The target was the YjbR protein from Sphingomonadales.

Target sequence: MKDWAAVADYALSLPETEASTSYGQPAIKTRGKMFVSTGHVDGSFHVRSPHDEKAVLIATDPDSFWQTAHYETWPGLLVRYGTHDPERVACVIARAWWDQASARQRKAYGDRP

Starting minibinder sequence: SLRAQVDAAIDEIEALGSDVTIEQSLEVLSRVLTNPAIARRGLEITKETLRERMRRHGGSRERRRRYFIIENVAHMIVRRHARAQ

In silico complex, binder last:
């Protein structure tokens, strides 16, 4: 994804999402729960990711996925803009949405992406 | 067939147990995903196969972890082949 506008457009295509803010940064939420936001680092955005999954993403594609020391204890992942595999990044965003979604939203959506 | 080879590779990785590493999975799956075209098709087959197995067997925490590793190792192999071209 090229920039925040592209990330936000994709995130807002997911069910029951809205543009908002989180810690003073533009964010996309589902039913008040943030799953993606602009990061505090130029050229990257922040997405929620479980610790075990983000470790795998960083290890298998460090060009796209990374974290700072701040995020080592939080379920958050930094993703660079303009990666070589925008479909993989879209899956990470959709997983973050699904993980924040209610049981009703998950049932209507189907399998976790 | 490629599908059969992917199935066998996933079986081999599952047989390594719940402590399977990215490195172990990479070694096994790289024997199957040997060039750019095979790797791209094999990635899609891997994703399909893992979803089917998850539906059939259920999603225990350890199965989800193993399958997440396998899928992302397949992505890594596709990336490695693409960079070598």
């Amino acid at each position: 994804m090229k920039d925040w506008a592209a990330v936000a457009d994709y995130a807002l295509s997911l069910p029951e999402t809205e543009a908002s803010t989180s810690y003073g940064q533009p964010a996309i939420k589902t039913r008040g729960k943030m799953f993606v936001s602009t990061g505090h680092v130029d050229g990257s955005f922040h997405v929620r990711s479980p610790h075990d999954e983000k470790a795998v993403l960083i290890a298998t594609d460090p060009d796209s996925f990374w974290q700072t020391a701040h995020y080592e204890t939080w379920p958050g992942l930094l993703v660079r803009y303009g990666t070589h595999d925008p479909e993989r990044v879209a899956c990470v965003i959709a997983r973050a949405w699904w993980d924040q979604a209610s049981a009703r939203q998950r049932k209507a959506y189907g399998d976790r992406p | 067939s490629l599908r059969a080879q992917v199935d066998a590779a996933i079986d081999e990785i599952e047989a390594l147990g719940s402590d399977v590493t990215i490195e172990q999975s990479l070694e096994v799956l790289s024997r199957v995903l040997t060039n750019p075209a095979i790797a791209r098709r094999g990635l899609e087959i891997t994703k399909e196969t893992l979803r089917e197995r998850m539906r059939r067997h259920g999603g225990s925490r350890e199965r989800r972890r193993r399958y997440f590793i396998i899928e992302n190792v397949a992505h890594m192999i596709v990336r490695r082949h693409a960079r070598a071209q």

All structures and effects on binding described here were computed predictions, plausible guesses rather than measurements.

## E71G, N72T and M76F

The first variant altered the binder's fourth helix, where E71 formed a salt bridge with target R95, N72 lay against target V56 and T60 and hydrogen-bonded to R88, and M76 rested on T60. At a quick pass, E71G, N72T and M76F seemed to hurt predicted binding badly. No reliable bound arrangement emerged, so the damage could not be traced to one swap. The starting design remained the running best.

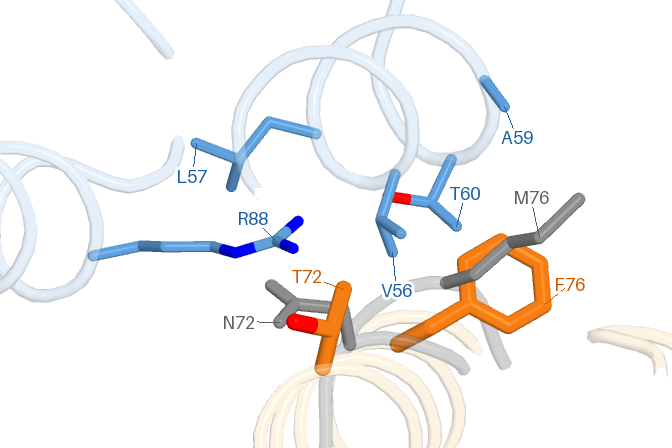
N72T and M76F near target V56, T60 and R88, with old side chains in gray, new ones in orange and target residues in blue. In every panel, a dashed line is a polar contact in that particular model; some don't hold up in repeat predictions, and the text doesn't count them.

## F68H

Binder F68, also in helix 4, nestled among target E53, V56, L57 and R95. Due to F68H, the predicted interaction was severely undermined. The binder could no longer be placed with confidence, probably because the smaller, more polar histidine was a poor partner for the target's valine and leucine.

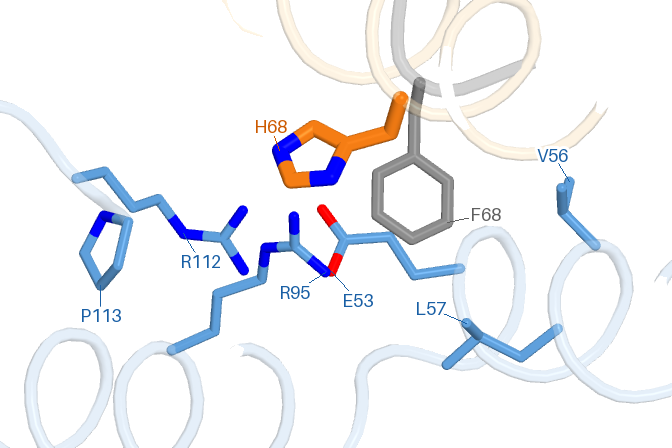
F68H near target E53, V56, L57 and R95, with the variant laid onto the earlier design's pose.

## E71D

E71D shortened the binder acid that paired with target R95. The variant's modelled grip on the target loosened. Aspartate kept the salt bridge, and binder N72 gained packing against target R88, but binder K47 now sat near the positive R95. That repulsion, or a less favorable geometry for the shorter acid, may have explained the loss.

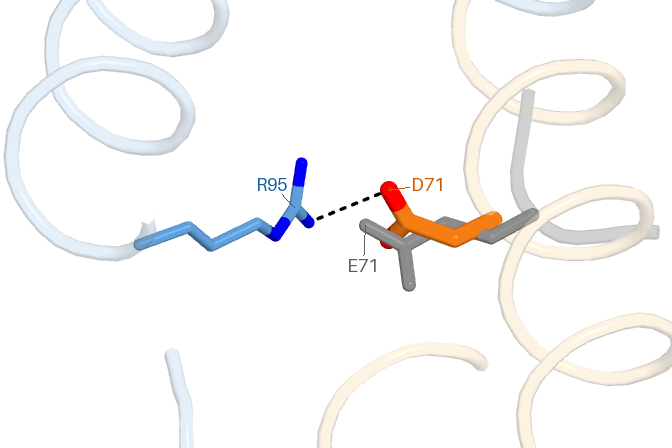
E71D beside target R95.

## V6I, R55G and H75R

Binder V6, in helix 1, had no steady target contact. R55, in helix 3, paired with target D111, while H75, in helix 4, hydrogen-bonded to target D85 and leaned on R88. Following V6I, R55G and H75R, predicted binding was reduced.

Binder R75 formed a salt bridge with D85 but lay against the like-charged R88. Glycine gave up D111, I6 remained uninvolved, and the bridge from binder E71 to target R95 disappeared. The lost ion pairs were a plausible cause, although no swap was isolated.

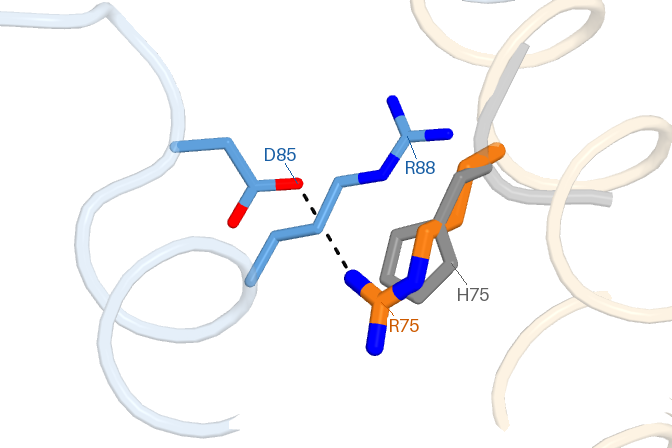
H75R beside target D85 and R88.

## V73A, R79N and R83A

Toward the end of helix 4, binder R79 and R83 both paired with target D63, and R79 also touched target H84. Binder V73 only grazed target T60. On a first look, V73A, R79N and R83A seemed very harmful to predicted binding. The variant had no dependable docking position. Removing both positive partners of D63 was a likely reason, though the alanine at 73 could have contributed.

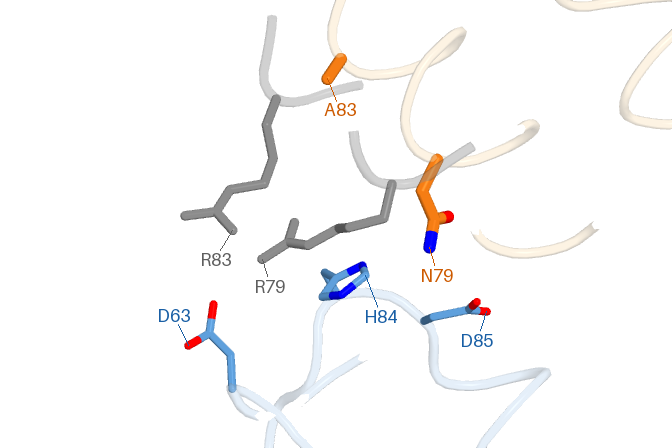
R79N and R83A near target D63, H84 and D85.

## R55K, V73N and R79N

This variant kept binder R83 but changed R55, the partner of target D111, along with V73 beside target T60 and R79 at target D63 and H84. Due to R55K, V73N and R79N, the computed interaction was greatly weakened, leaving no trustworthy complex to inspect. The recurrence of R79N suggested that a short, neutral amide could not replace that arginine, but the accompanying swaps left the question open.

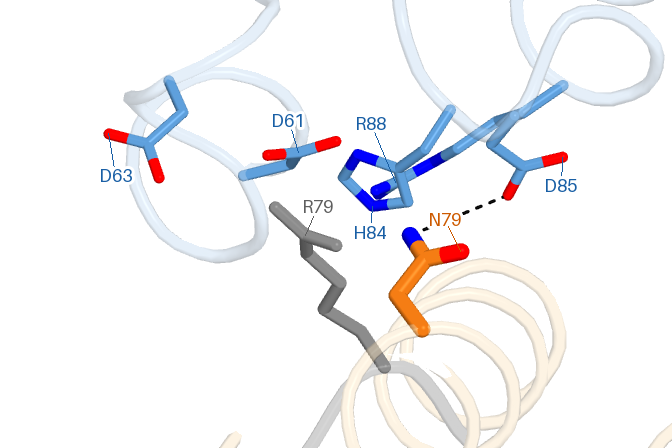
R79N near target D61, D63 and H84.

## R66L, N72S and H75F

In helix 4, binder R66 made no lasting target contact, N72 met target V56, T60 and R88, and H75 met target D85 and R88. With R66L, N72S and H75F, the predicted grip tightened, and all three swaps were carried into the new running best.

Serine preserved the T60 contact and the hydrogen bond to R88. Phenylalanine gave up the bond to D85 and settled against target E87 and R88, whose side-chain carbons could plausibly support a nonpolar ring. L66 stayed out of contact. Elsewhere, binder R40 and K47 gained salt bridges to E87, while binder R79 left target H84. Better engagement around E87 may have helped, but the credit belonged to the set.

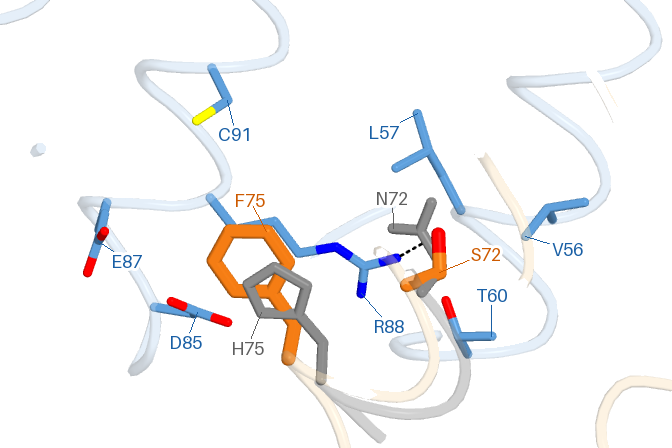
N72S and H75F near target T60, D85, E87 and R88.

## E44R

Binder E44, in helix 3, placed a negative charge near target E87. Following the charge reversal E44R, predicted binding was essentially unaltered, and the swap was not kept. Arginine found no steady partner, and binder R40 lost its bridge to E87. Either the repulsion had been minor or its relief was offset by that loss.

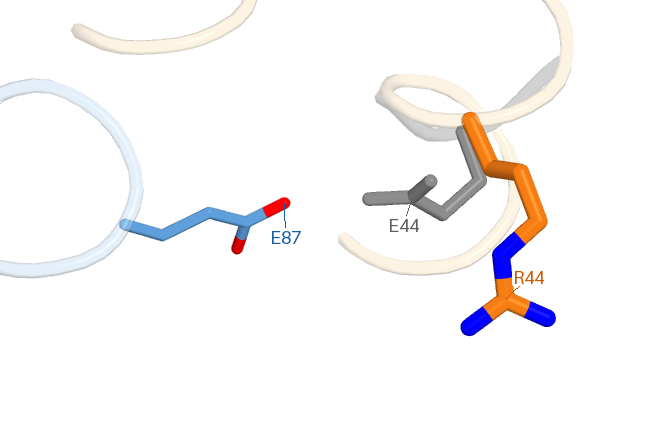
E44R near target E87.

## R51Q

Binder R51, further along helix 3, rested against target D111. At a quick pass, R51Q seemed binding-neutral in the prediction, so the running best retained arginine. Glutamine hydrogen-bonded to the backbone of target R112, while the bridge between binder R40 and target E87 again lapsed. The target's terminal loop apparently accepted a neutral polar group here about as well as a charged one.

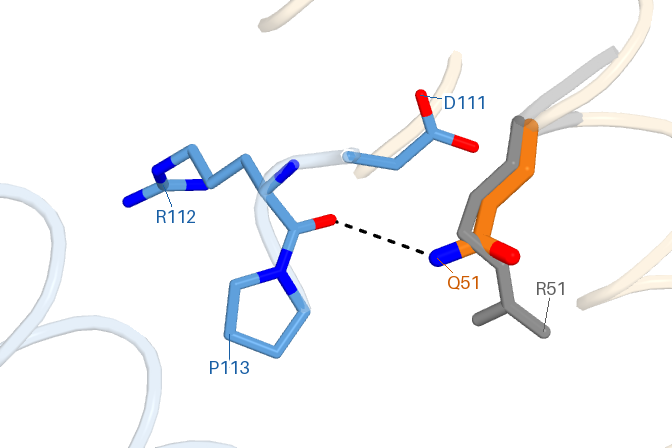
R51Q near target D111, R112 and P113.

## E71M, M76F and R79L

In the running best, binder E71 paired with target R95, M76 touched target T60, and R79 bridged target D61 and D63. The modelled grip of the E71M, M76F and R79L variant loosened drastically, and its position on the target became uncertain. Nonpolar side chains at 71 and 79 could not replace the salt bridges, and the bulkier ring at 76 may also have fitted poorly.

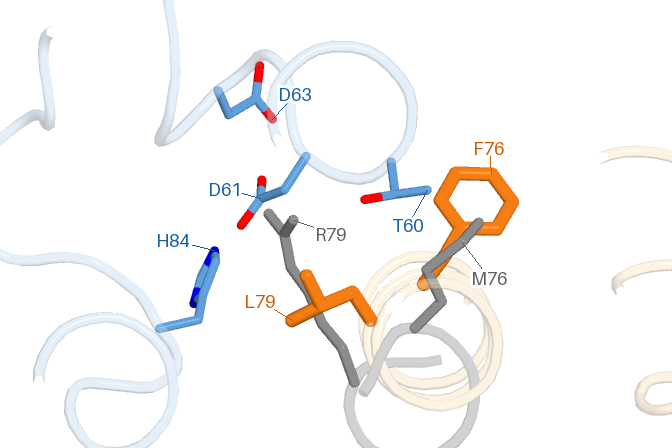
R79L and M76F near target T60, D61, D63 and H84.

## R61Q, F68I and R79L

These swaps spanned helix 4, from binder R61 at target D52, through F68 on target E53, V56 and L57, to R79 at target D61 and D63. Following R61Q, F68I and R79L, predicted binding was sharply reduced. Glutamine merely brushed D52, isoleucine reached E53 and V56 but missed L57, and leucine touched only target H84. Lost charge pairing and thinner hydrophobic contact probably shared the blame.

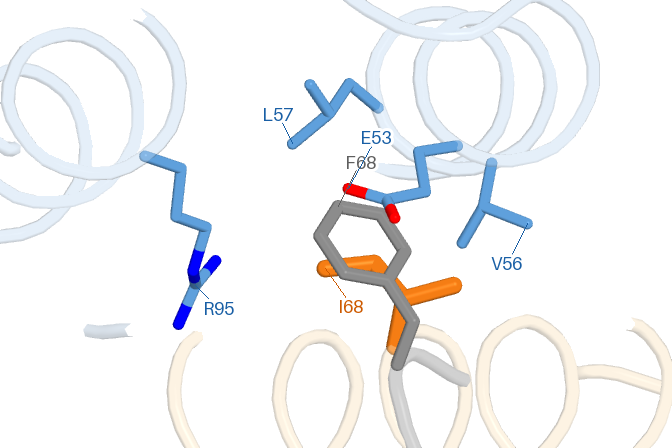
F68I near target E53, V56, L57 and R95.

## R65L

Binder R65, early in helix 4, had no stable contact with the target. On a first look, R65L seemed to help predicted binding, and it joined R66L, N72S and H75F in the running best.

Leucine lay against target D52. Binder R51 also gained hydrogen bonds to the backbone of target R112 and P113, despite approaching the like charge of target R95. The benefit could be assigned to this single swap, which probably acted through both new packing and a small adjustment in how the binder sat.

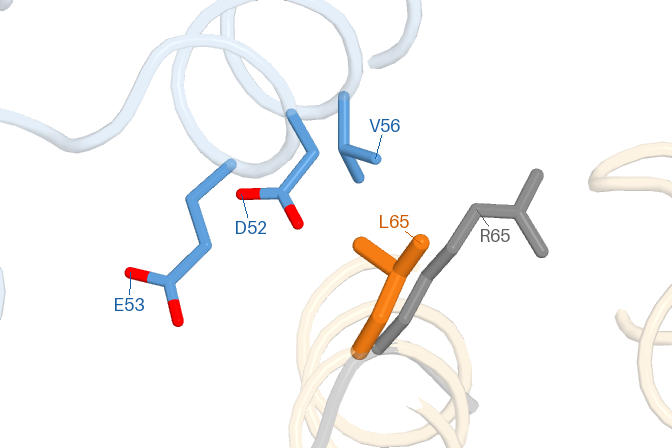
R65L near target D52, E53 and V56.

## R55Y, F75N and R79S

Binder R55 paired with target D111, F75 covered target E87 and R88, and R79 engaged target D61, D63 and H84. Due to R55Y, F75N and R79S, the predicted interaction was heavily undermined.

Tyrosine lost D111, asparagine retained only R88, and serine offered just a hydrogen bond to H84. Binder K47 also lost its bridge to E87. Several acidic sites thus lost positive partners at once, which likely accounted for much of the decline.

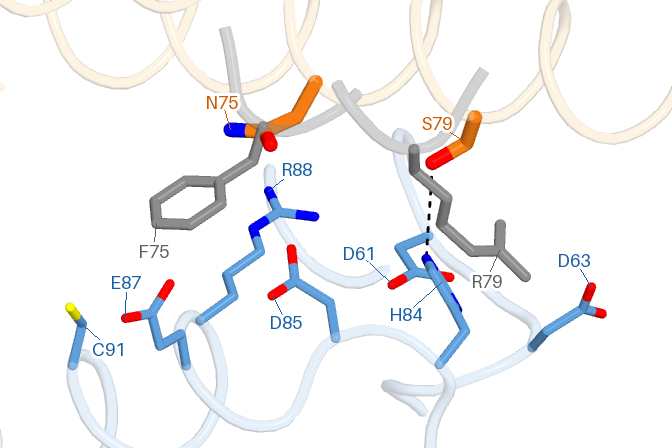
F75N and R79S near target D61, D63, H84, E87 and R88.

## I22M, E44S and R61D

Binder I22, in helix 2, touched target T60, E44 lay near target E87, and R61 paired with target D52. The computed grip of the I22M, E44S and R61D variant neither tightened nor loosened appreciably, and the running best stood.

Methionine kept the T60 contact, while S44 and D61 had no steady partners. Binder R64 moved away from target R112 and formed salt bridges with target D52 and E53. This neighboring arginine may have masked the cost of losing R61.

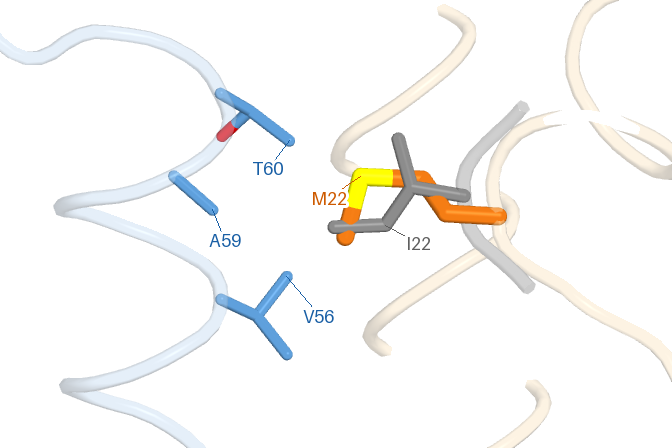
I22M near target V56, A59 and T60.

## R64L, F68I and F75P

Binder R64 lay against the like-charged target R112, F68 occupied the patch around target V56 and L57, and F75 rested on target E87 and R88. Following R64L, F68I and F75P, predicted binding fell steeply, with no convincing bound structure. Both aromatic rings were gone, and proline probably distorted helix 4, outweighing any relief of repulsion at position 64.

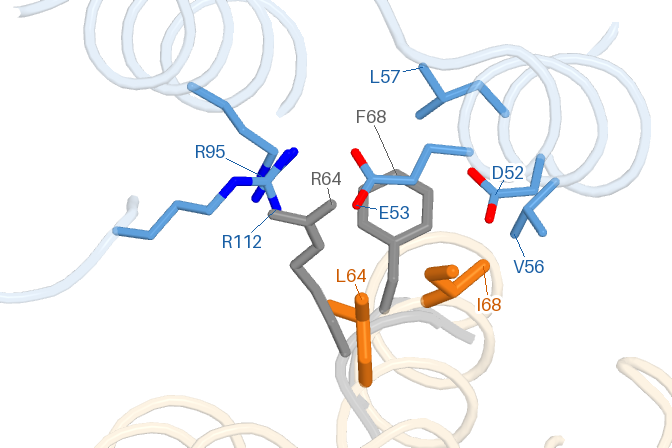
F68I and R64L near target V56, L57 and R112, with the variant laid onto the earlier design's pose.

## R55K

Binder R55 both pressed against target D111 and formed a salt bridge with it. At a quick pass, the charge-preserving R55K seemed to hurt predicted binding. Lysine kept both interactions, so the local contacts did not explain the result. Binder R51, however, lost its hydrogen bonds to the backbone of target R112 and P113, suggesting that arginine at 55 helped to position helix 3 against that loop.

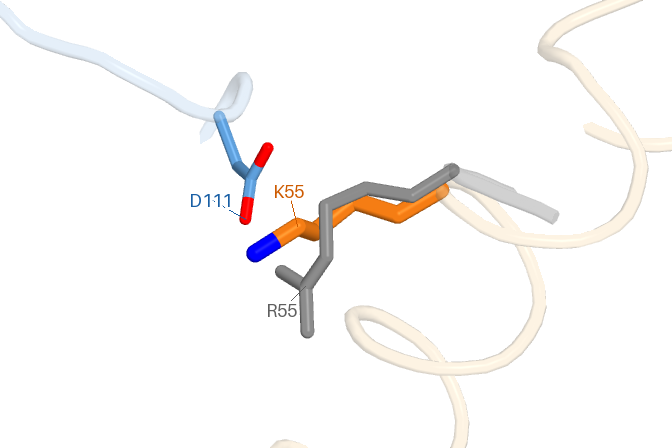
R55K beside target D111.

## F75R

F75R replaced the binder ring lying on target E87 and R88. Under this swap the modelled interaction was largely undisturbed, and the running best kept phenylalanine.

Arginine formed salt bridges with target D85 and E87 and still lay along R88, now with some repulsion. Binder R51 lost its contact with target D111 and its bond to the R112 backbone. Gains and losses apparently balanced. This tolerance also hinted that R55G, more than H75R, had hurt the earlier variant containing both, although the surrounding sequence differed.

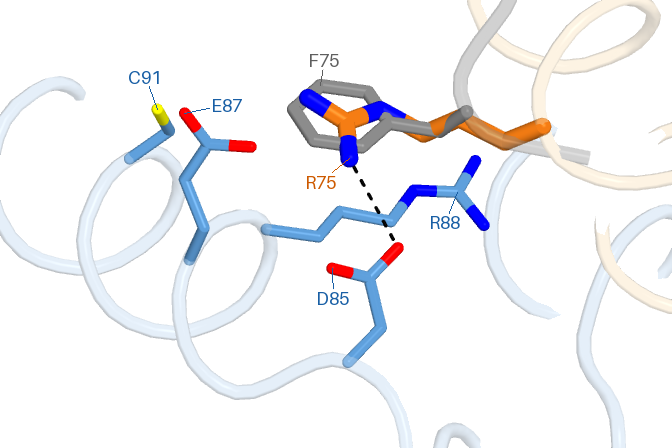
F75R near target D85, E87 and R88.

## F68V

Binder F68 spanned target E53, V56, L57 and R95. The predicted grip of the F68V variant loosened. Valine held E53 and V56 but reached neither L57 nor R95. Binder L65 picked up a contact with E53, while binder R51 lost its bonds to the target backbone. Together with F68H, this suggested that the site needed both size and nonpolar character.

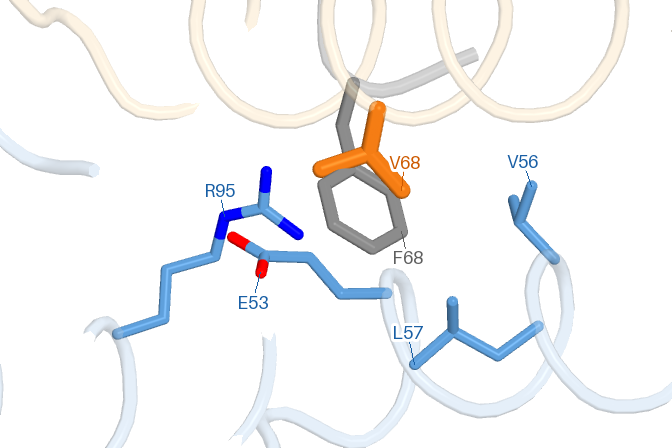
F68V near target E53, V56, L57 and R95.

## E44I

E44I put a nonpolar side chain in place of the binder acid near target E87. Following the swap, predicted binding was about the same, and it was not adopted. Isoleucine made no steady target contact. As with arginine and serine here, removing the like charge brought no clear gain, so the repulsion was probably weak.

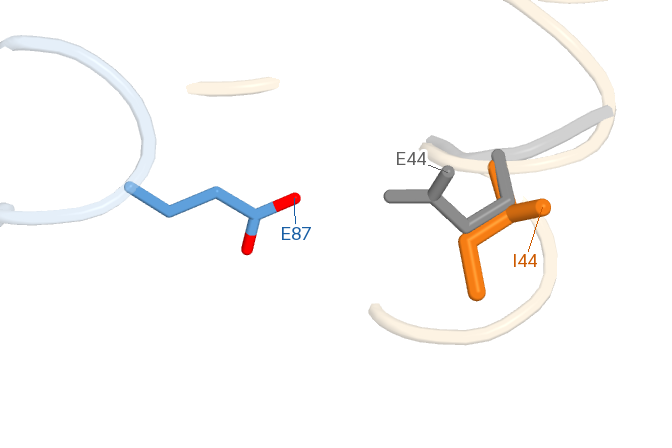
E44I near target E87.

## The final design and the target's preferences

The best design overall carried R65L, R66L, N72S and H75F. It was predicted to bind far better than the starting design, with a confidently modelled interface.

Final sequence: SLRAQVDAAIDEIEALGSDVTIEQSLEVLSRVLTNPAIARRGLEITKETLRERMRRHGGSRERRLLYFIIESVAFMIVRRHARAQ

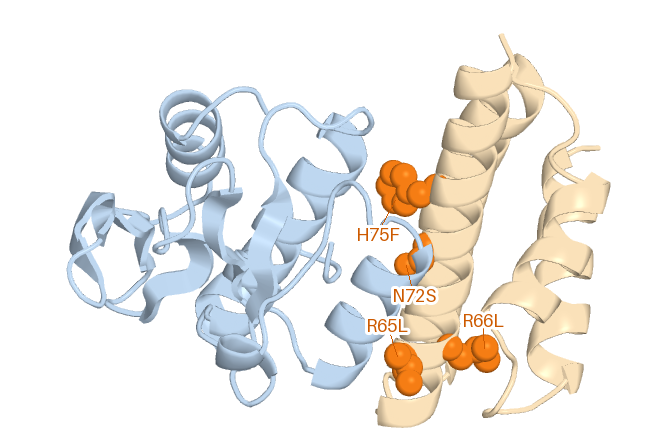
The final complex, with the target in pale blue, the binder in pale orange and side chains that differ from the start as orange spheres.

The predictions favored a binder whose fourth helix presented a largely nonpolar center flanked by charged groups. The clearest preference was for phenylalanine at binder position 68, large enough to cover target V56 and L57. Leucine was favored over arginine at 65, against target D52, and glutamate over aspartate at 71, opposite target R95. Serine at 72 sufficed for a hydrogen bond to target R88, while position 75 accepted phenylalanine or arginine beside target E87 and R88. Binder I22, I69 and M76 completed the nonpolar cover of target V56 and T60.

Around this center, the predictions favored positive partners for the target's acids: arginine rather than lysine at binder position 55 for D111, and probably arginine at 79 for D61 and D63, though that position was never changed alone. Binder K47 paired with target E87 but was not varied. Binder positions 44, 51 and 61 appeared more forgiving. The changes to avoid were a smaller or polar residue at 68 and, judging from combined swaps, proline within helix 4 or the removal of several salt bridges at once.